Swapping side chains on a minibinder for Hfq

The target is the RNA-binding protein Hfq from Paenibacillus.

Target sequence: MAPTKAELIQDRRLNTLRKNRAICTIIIMNGARIKGTIDAFDKFVVLIRESKSKQYLIYKHAISTIVTDTAVEFDS

Starting binder: GPADDDYAALHFRRDGRYHVLILRRRSGRVKRTPPAPGDEFEVVVAASYATRAEAVRARRAALRELGARLLYPLSPDEEEEAFSEDPD

Here is the predicted structure of the unmutated complex.
Amino acid sequence: MAPTKAELIQDRRLNTLRKNRAICTIIIMNGARIKGTIDAFDKFVVLIRESKSKQYLIYKHAISTIVTDTAVEFDS
Amino acid sequence: GPADDDYAALHFRRDGRYHVLILRRRSGRVKRTPPAPGDEFEVVVAASYATRAEAVRARRAALRELGARLLYPLSPDEEEEAFSEDPD
């Protein structure tokens, strides 16, 4: 099935953050925070890297918000 | 042992190719499913293919060869649809 408009916007943001190697904090619905850079993502999950040896797999449905350490003008 | 390890798989499109990653959760983690924030994974398969069909077939074959039990299994329809379109 084709992705929703919201899914397309999320994927565009994820791809921009991945391409820019932006340091992100992914905040989970339960309040947990994972900080790193995005290595890859698919329809259901995001792979975030904290270090060369530490990667975290995060379900998209569990993400509350994605925060960057650097201000980026997406909506201006 | 290693045969009891949990696996996850990602499929994504990037630069016109269809990528497959298969990851294994390191044995030091006590809790199992579903994956949670803080789970540590290592990449055990990384490959890319020119077509979606090749990537789907390769993913299935690799999982079968590994004897992998996925933490996040997909139905056949979901496997075909899992690839996110690269906006670039």

All the structures and binding effects described here are computed predictions rather than measurements.

Q: The first step is R14M+L71Y. Binder Arg14 lies against Hfq Arg18, despite their like charges, and hydrogen-bonds to the backbone of Hfq Asp39. Binder Leu71 grazes Hfq Tyr59. Relative to the starting design, our reference until something beats it, is the variant predicted to bind more tightly or more loosely?

A: More loosely, and it has no reliable modelled pose. Removing the charge repulsion may not make up for losing arginine's hydrogen bond, though either swap could be responsible.

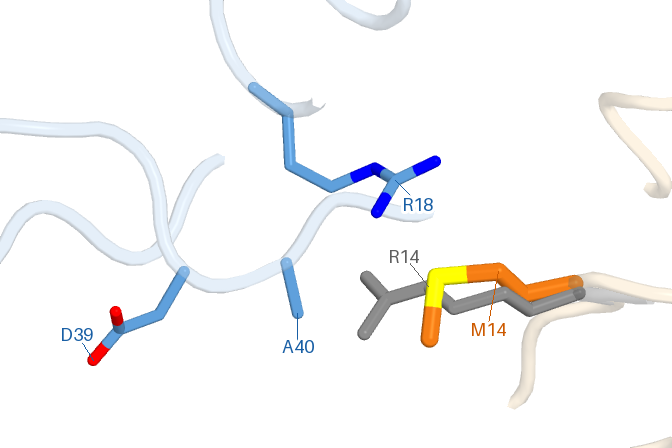
R14M overlaid on the reference pose, with the old side chain gray, the new one orange, and Hfq Arg18, Asp39 and Ala40 blue. The close-ups each come from a single predicted structure, whose polar contacts are dashed; the text follows the consensus of the predictions, so the two can differ.

Q: Binder Phe12, on the first strand, rests on Hfq Ala40. Binder Phe41, in a loop, pairs backbones with Hfq Gln55 and touches Hfq Leu57. How is predicted binding affected by F12M+F41R?

A: Negatively. The variant cannot be placed with confidence, but giving up both aromatic rings plausibly costs hydrophobic contact.

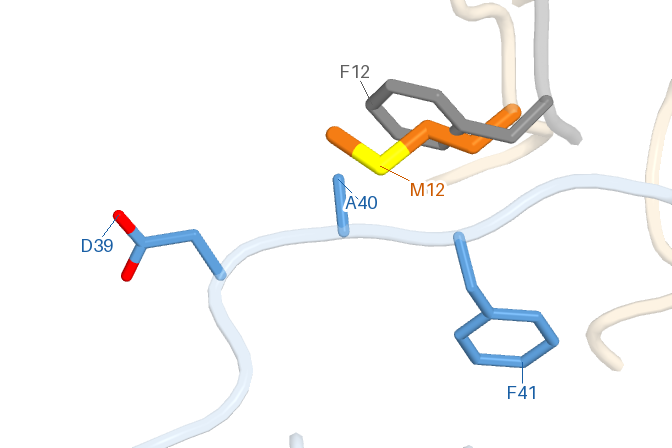
F12M beside Hfq Asp39, Ala40 and Phe41.

Q: Binder Tyr72 sits against Hfq Phe44, Val45 and Tyr59. Binder Glu81 forms a salt bridge with Hfq Lys43 and hydrogen-bonds to the Hfq Met1 backbone. What verdict would you give Y72W+E81Q?

A: Neutral; predicted binding is flat. The tryptophan touches Hfq Val45 and Leu57, and the glutamine hydrogen-bonds to Hfq Lys43. This looks like an even trade of contacts, and the reference stays.

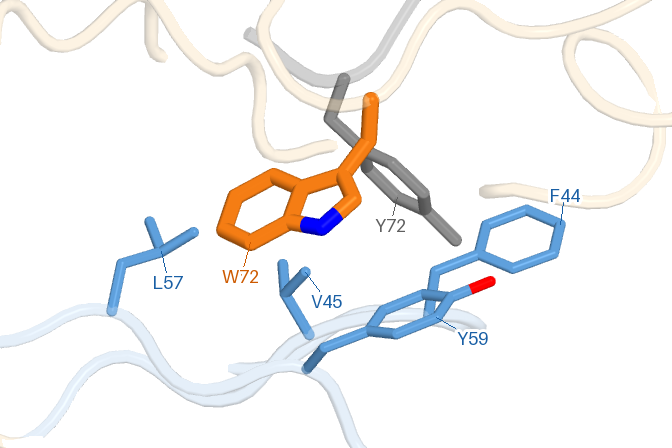
Y72W among Hfq Phe44, Val45, Leu57 and Tyr59.

Q: Binder Ala9 just brushes Hfq Asp42. Binder Ala82, on the second helix, shares a backbone hydrogen bond with Hfq Lys43 and leans on Hfq Phe44. Is A9V+A82E predicted to strengthen or weaken binding?

A: Predicted to weaken it, with no dependable pose. Where the backbones come so close, there may be little room for more than alanine.

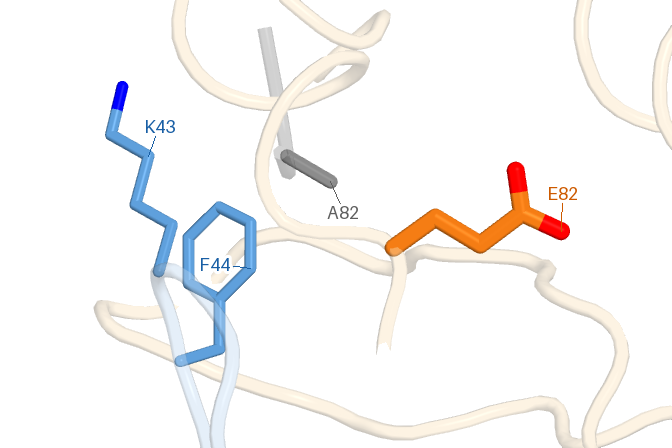
A82E overlaid on the reference pose, near Hfq Lys43 and Phe44.

Q: F12N+E78L replaces the binder's ring on Hfq Ala40 and its helical glutamate against Hfq Phe44. Should we expect a tighter or a looser binder?

A: Looser, by prediction, and its placement is uncertain. As with F12M, losing the ring may matter, although neither step changes it alone.

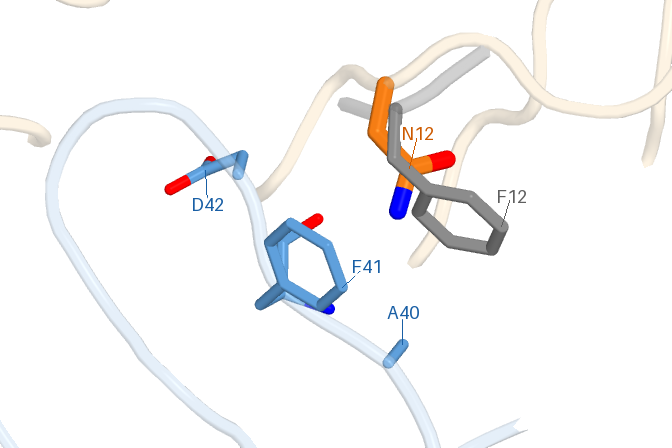
F12N overlaid on the reference pose, with Hfq Ala40, Phe41 and Asp42.

Q: Y72F+D88P takes the hydroxyl off the binder's ring beside Hfq Phe44, Val45 and Tyr59, and replaces the terminal aspartate that salt-bridges to Hfq Lys19. How is predicted binding affected?

A: It isn't, really. Both groups may be dispensable, but without a trustworthy pose that reading is tentative.

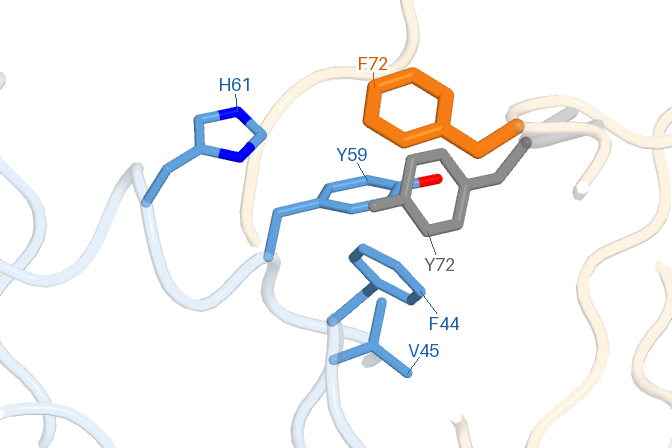
Y72F with Hfq Phe44, Val45, Tyr59 and His61.

Q: Binder Leu74, in a loop, touches Hfq Phe44, and binder Pro87, in the tail, touches Hfq Asn15. What is your verdict on L74Q+P87F?

A: Neutral; computed binding holds level. Glutamine still meets Hfq Phe44, and phenylalanine reaches Hfq Asp11 as well as Asn15. Binder Asp86 loses its hydrogen bond to Hfq Asn15, perhaps cancelling any gain.

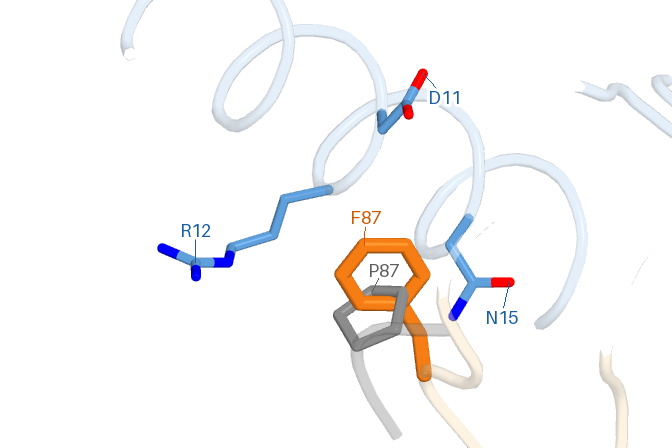
P87F near Hfq Asp11, Arg12 and Asn15.

Q: Binder Leu10, on the first strand, nestles among Hfq Ala40, Phe41, Asp42, Val45 and Leu57. The binder's own Phe41 pairs with the Hfq Gln55 backbone, while its Ala53 makes no lasting contact. Is L10V+F41P+A53E predicted to strengthen or weaken binding?

A: Predicted to weaken it, and no clear pose emerges. Proline lacks an amide hydrogen and restricts the chain, so it could upset the backbone pairing, but the three effects cannot be separated.

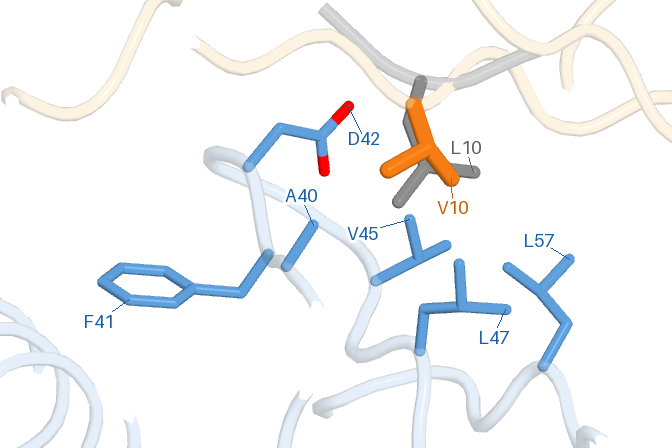
L10V among Hfq Ala40, Phe41, Asp42, Val45, Leu47 and Leu57.

Q: L10I+P34L reshapes that same nestled leucine and replaces a binder loop proline with no steady hold on Hfq. Is the modelled binding tighter or looser?

A: Neither; predicted affinity about matches the reference. Isoleucine trades Hfq Ala40 for Leu47, and the new leucine finds no lasting partner. The patch seems to tolerate another branched hydrophobic side chain.

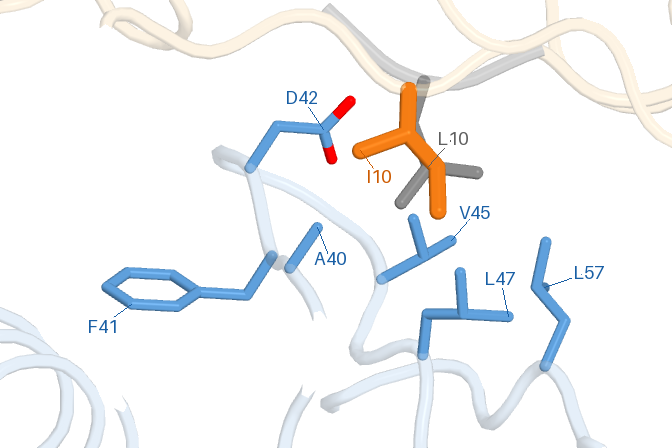
L10I with Hfq Ala40, Phe41, Asp42, Val45, Leu47 and Leu57.

Q: Binder Arg14 contacts Hfq Arg18 and Asp39, and binder Phe41 contacts Hfq Gln55 and Leu57. How is predicted binding affected by R14Y+F41L?

A: Negatively, with the pose unresolved. Both positions have featured in earlier losses, suggesting that arginine's hydrogen bond, phenylalanine's ring or both are useful.

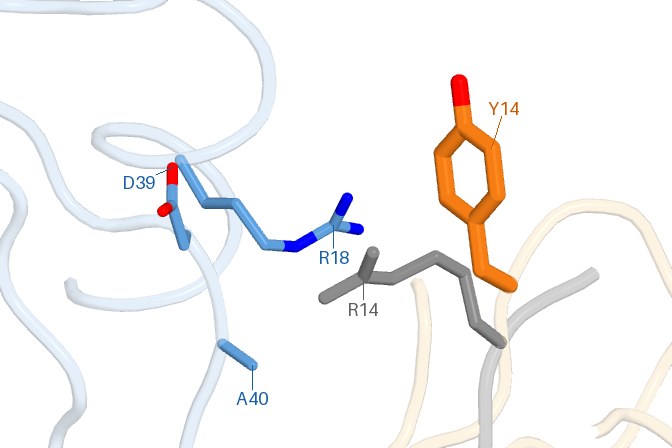
R14Y beside Hfq Arg18, Asp39 and Ala40.

Q: Binder His11 hydrogen-bonds through its backbone to Hfq Asp42, and binder Asp86 hydrogen-bonds to Hfq Asn15. What verdict would you give H11M+D86N?

A: Favourable; predicted binding rises sharply, and this becomes the reference. Methionine keeps the backbone bond. Binder Asn86 lies against Hfq Phe41 and hydrogen-bonds to that residue's backbone, while its own backbone bonds to Hfq Arg18. The backbone of binder Pro87 gains bonds to Hfq Asn15 and Arg18, and that of binder Leu71 to Hfq Tyr59. Unlike aspartate, asparagine has a side chain that can donate a hydrogen bond, which may help seat the tail, though the methionine could also contribute.

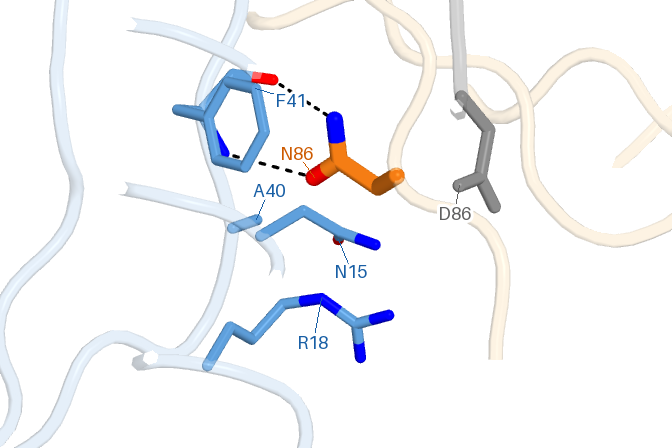
D86N with Hfq Asn15, Arg18, Ala40 and Phe41.

Q: Binder Ala9 skims Hfq Asp42, and binder Leu10 now contacts Hfq Ala40, Phe41, Asp42 and Val45. Is A9E+L10I predicted to strengthen or weaken binding?

A: Predicted to weaken it greatly. Glutamate only grazes Hfq Asp42 and Val45, isoleucine sits as it did earlier, and binder Arg14, Leu71 and Tyr72 lose hydrogen bonds to Hfq. Since L10I was tolerated before, a negative charge near Hfq Asp42 is the likelier cause, although the background has changed.

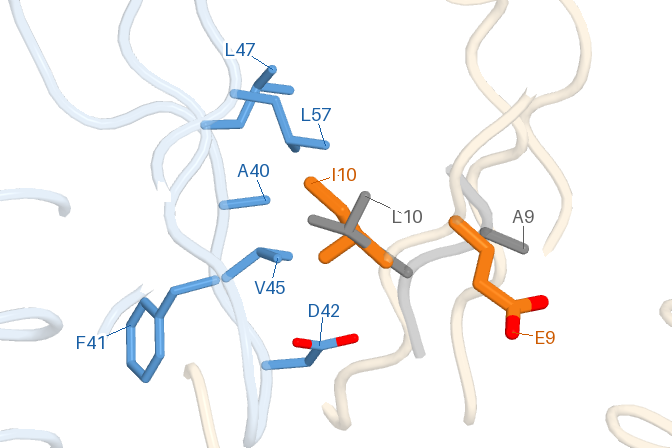
A9E+L10I near Hfq Ala40, Phe41, Asp42, Val45, Leu47 and Leu57.

Q: Binder Glu40 lightly touches Hfq Lys54 and Gln55, binder Ala82 pairs backbones with Hfq Lys43, and binder Asp88 now salt-bridges to Hfq Arg18. Is E40H+A82H+D88W predicted to be tighter or looser?

A: Far looser. Binder His40 has no stable contact, His82 presses on Hfq Asp42 and Lys43, and the tryptophan meets Hfq Asn15, with the salt bridge gone. Binder Ser84 and Asn86 also lose hydrogen bonds to Hfq, so the added bulk may unseat the tail.

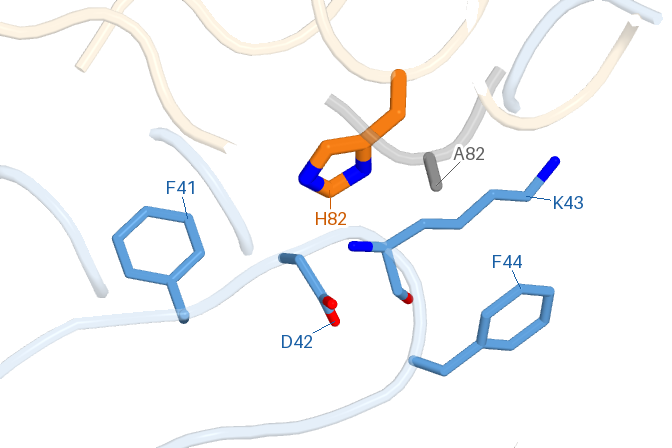
A82H beside Hfq Phe41, Asp42, Lys43 and Phe44.

Q: Binder Glu81 bonds to the Hfq Met1 backbone, binder Pro87 bonds through its backbone to Hfq Asn15 and Arg18, and binder Asp88 pairs with that arginine's charge. How does E81F+P87L+D88L affect predicted binding?

A: Negatively. Phenylalanine settles against Hfq Pro3 and Lys43, and the leucines make backbone bonds to Hfq Asn15 and Lys19, but neither holds Hfq Arg18. A greasy tail probably suits this polar helix poorly.

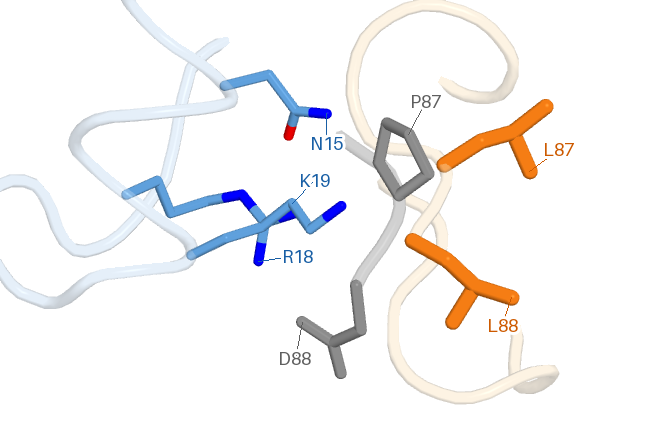
P87L+D88L near Hfq Asn15, Arg18 and Lys19.

Q: N86L+D88Q replaces the binder's asparagine bonded to Hfq Phe41 and Arg18, along with its aspartate salt-bridged to Hfq Arg18. What is your verdict?

A: Unfavourable; predicted binding drops steeply. Leucine scarcely reaches Hfq Asp11 and Phe41, and glutamine offers Hfq Arg18 only a backbone bond. Leucine is close to asparagine in size, so the missing polar interactions are a reasonable explanation.

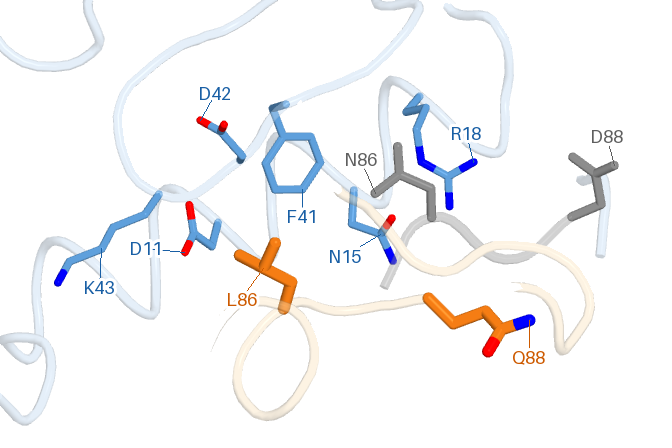
N86L+D88Q with the old binder overlaid on the new pose, near Hfq Asp11, Asn15, Arg18 and Phe41.

Q: Binder Leu10 fills the patch around Hfq Val45, binder Asp39 brushes Hfq Gln55 and Tyr56, and binder Asn86 bonds to Hfq Phe41 and Arg18. Is L10R+D39L+N86F predicted to strengthen or weaken binding?

A: Predicted to weaken it severely, leaving no credible pose. A charge in a largely hydrophobic patch and the loss of asparagine's amide could each do harm.

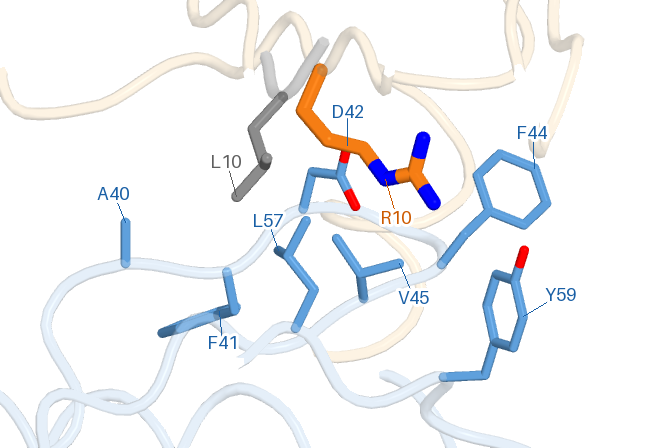
L10R overlaid on the reference pose, amid Hfq residues including Ala40, Asp42, Val45 and Leu57.

Q: E81D+P87E shortens the binder's glutamate at Hfq Met1 and replaces its proline at Hfq Asn15 and Arg18. Is the variant expected to be a tighter or a looser binder?

A: Tighter, by prediction, and both swaps join the reference. Aspartate only skims Hfq Met1 and Lys43, while the new glutamate keeps proline's backbone bonds. Binder Asn86 gains contact with Hfq Arg18, though binder Leu71 and Tyr72 lose hydrogen bonds. Extra negative charge may suit the area around Hfq Arg18 and Lys19, but the contacts do not clearly explain the gain.

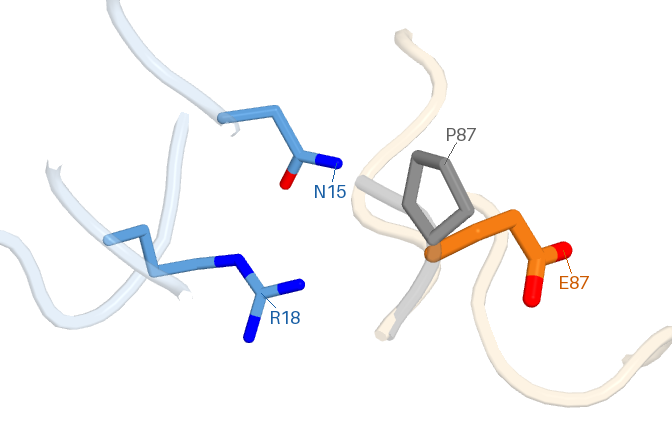
P87E beside Hfq Asn15 and Arg18.

Q: Binder Leu10 contacts Hfq Ala40, Phe41, Asp42 and Val45. Binder Leu21, on the second strand, hardly reaches Hfq Ala40 and Leu47, and binder Glu40 rests on Hfq Lys54. How is predicted binding affected by L10V+L21Y+E40Q?

A: Positively, making this the new reference. Valine and glutamine keep their predecessors' contacts, while tyrosine now lies against Hfq Leu47. Its larger ring may fill a gap, though no variant isolates it. The result also suggests that L10V was not the main trouble when it came with F41P+A53E.

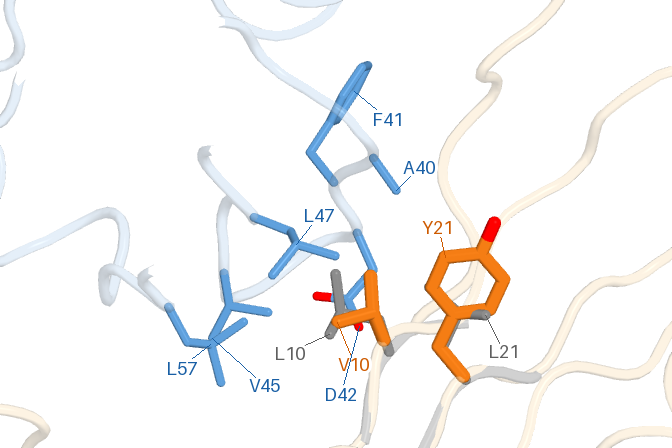
L10V+L21Y among Hfq Ala40, Phe41, Asp42, Val45, Leu47 and Leu57.

Q: Binder Met11 bonds through its backbone to Hfq Asp42. Binder Ser84 hydrogen-bonds to Hfq Asp11 and the backbones of Hfq Asp42 and Lys43. What verdict would you give M11Y+S84T?

A: Unfavourable; predicted binding goes down. Tyrosine keeps the backbone bond and adds contact with Hfq Asp42, but of serine's hydrogen bonds, threonine retains only that to Hfq Lys43. Its extra methyl may turn the hydroxyl out of position, though tyrosine could share the blame.

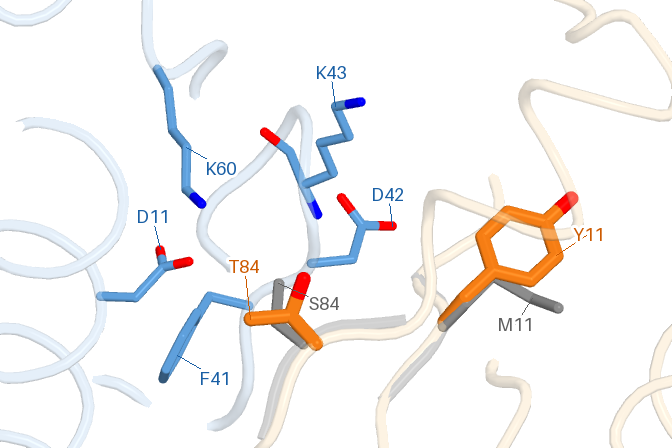
M11Y+S84T with Hfq Asp11, Phe41, Asp42, Lys43 and Lys60.

The best design overall carries L10V+H11M+L21Y+E40Q+E81D+D86N+P87E. It is predicted to bind far better than the start, and its interface is modelled with confidence.

Final binder: GPADDDYAAVMFRRDGRYHVYILRRRSGRVKRTPPAPGDQFEVVVAASYATRAEAVRARRAALRELGARLLYPLSPDEEEDAFSENED

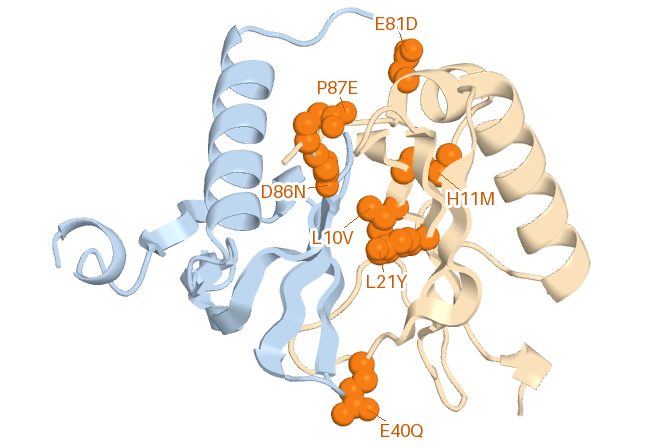
The final complex, with Hfq pale blue, the binder pale orange and the changed side chains as orange spheres.

The predictions favour a binder that covers Hfq's strands with hydrophobic side chains. That means a branched aliphatic residue at binder position 10, Phe12 on Hfq Ala40, and binder Tyr21 and Leu23 on Hfq Leu47. Binder Phe41 covers Hfq Leu57 while pairing backbones with Hfq Gln55, and an aromatic at binder position 72 covers Hfq Val45. Binder Arg14 seems worth keeping despite its positive neighbour.

Near the binder's C-terminus, they favour small and polar residues. Binder Ala82 allows a close backbone approach to Hfq Lys43, binder Ser84 and Asn86 hydrogen-bond along the Hfq backbone from Phe41 to Lys43, and an acidic end meets Hfq Arg18.

They disfavour an acid at binder position 9, arginine at 10, loss of the rings at 12 and 41, extra bulk at 82 or 84, and hydrophobic replacements for Asn86 or for the aspartate paired with Hfq Arg18. Every swap came with at least one other, so each of these preferences remains an inference.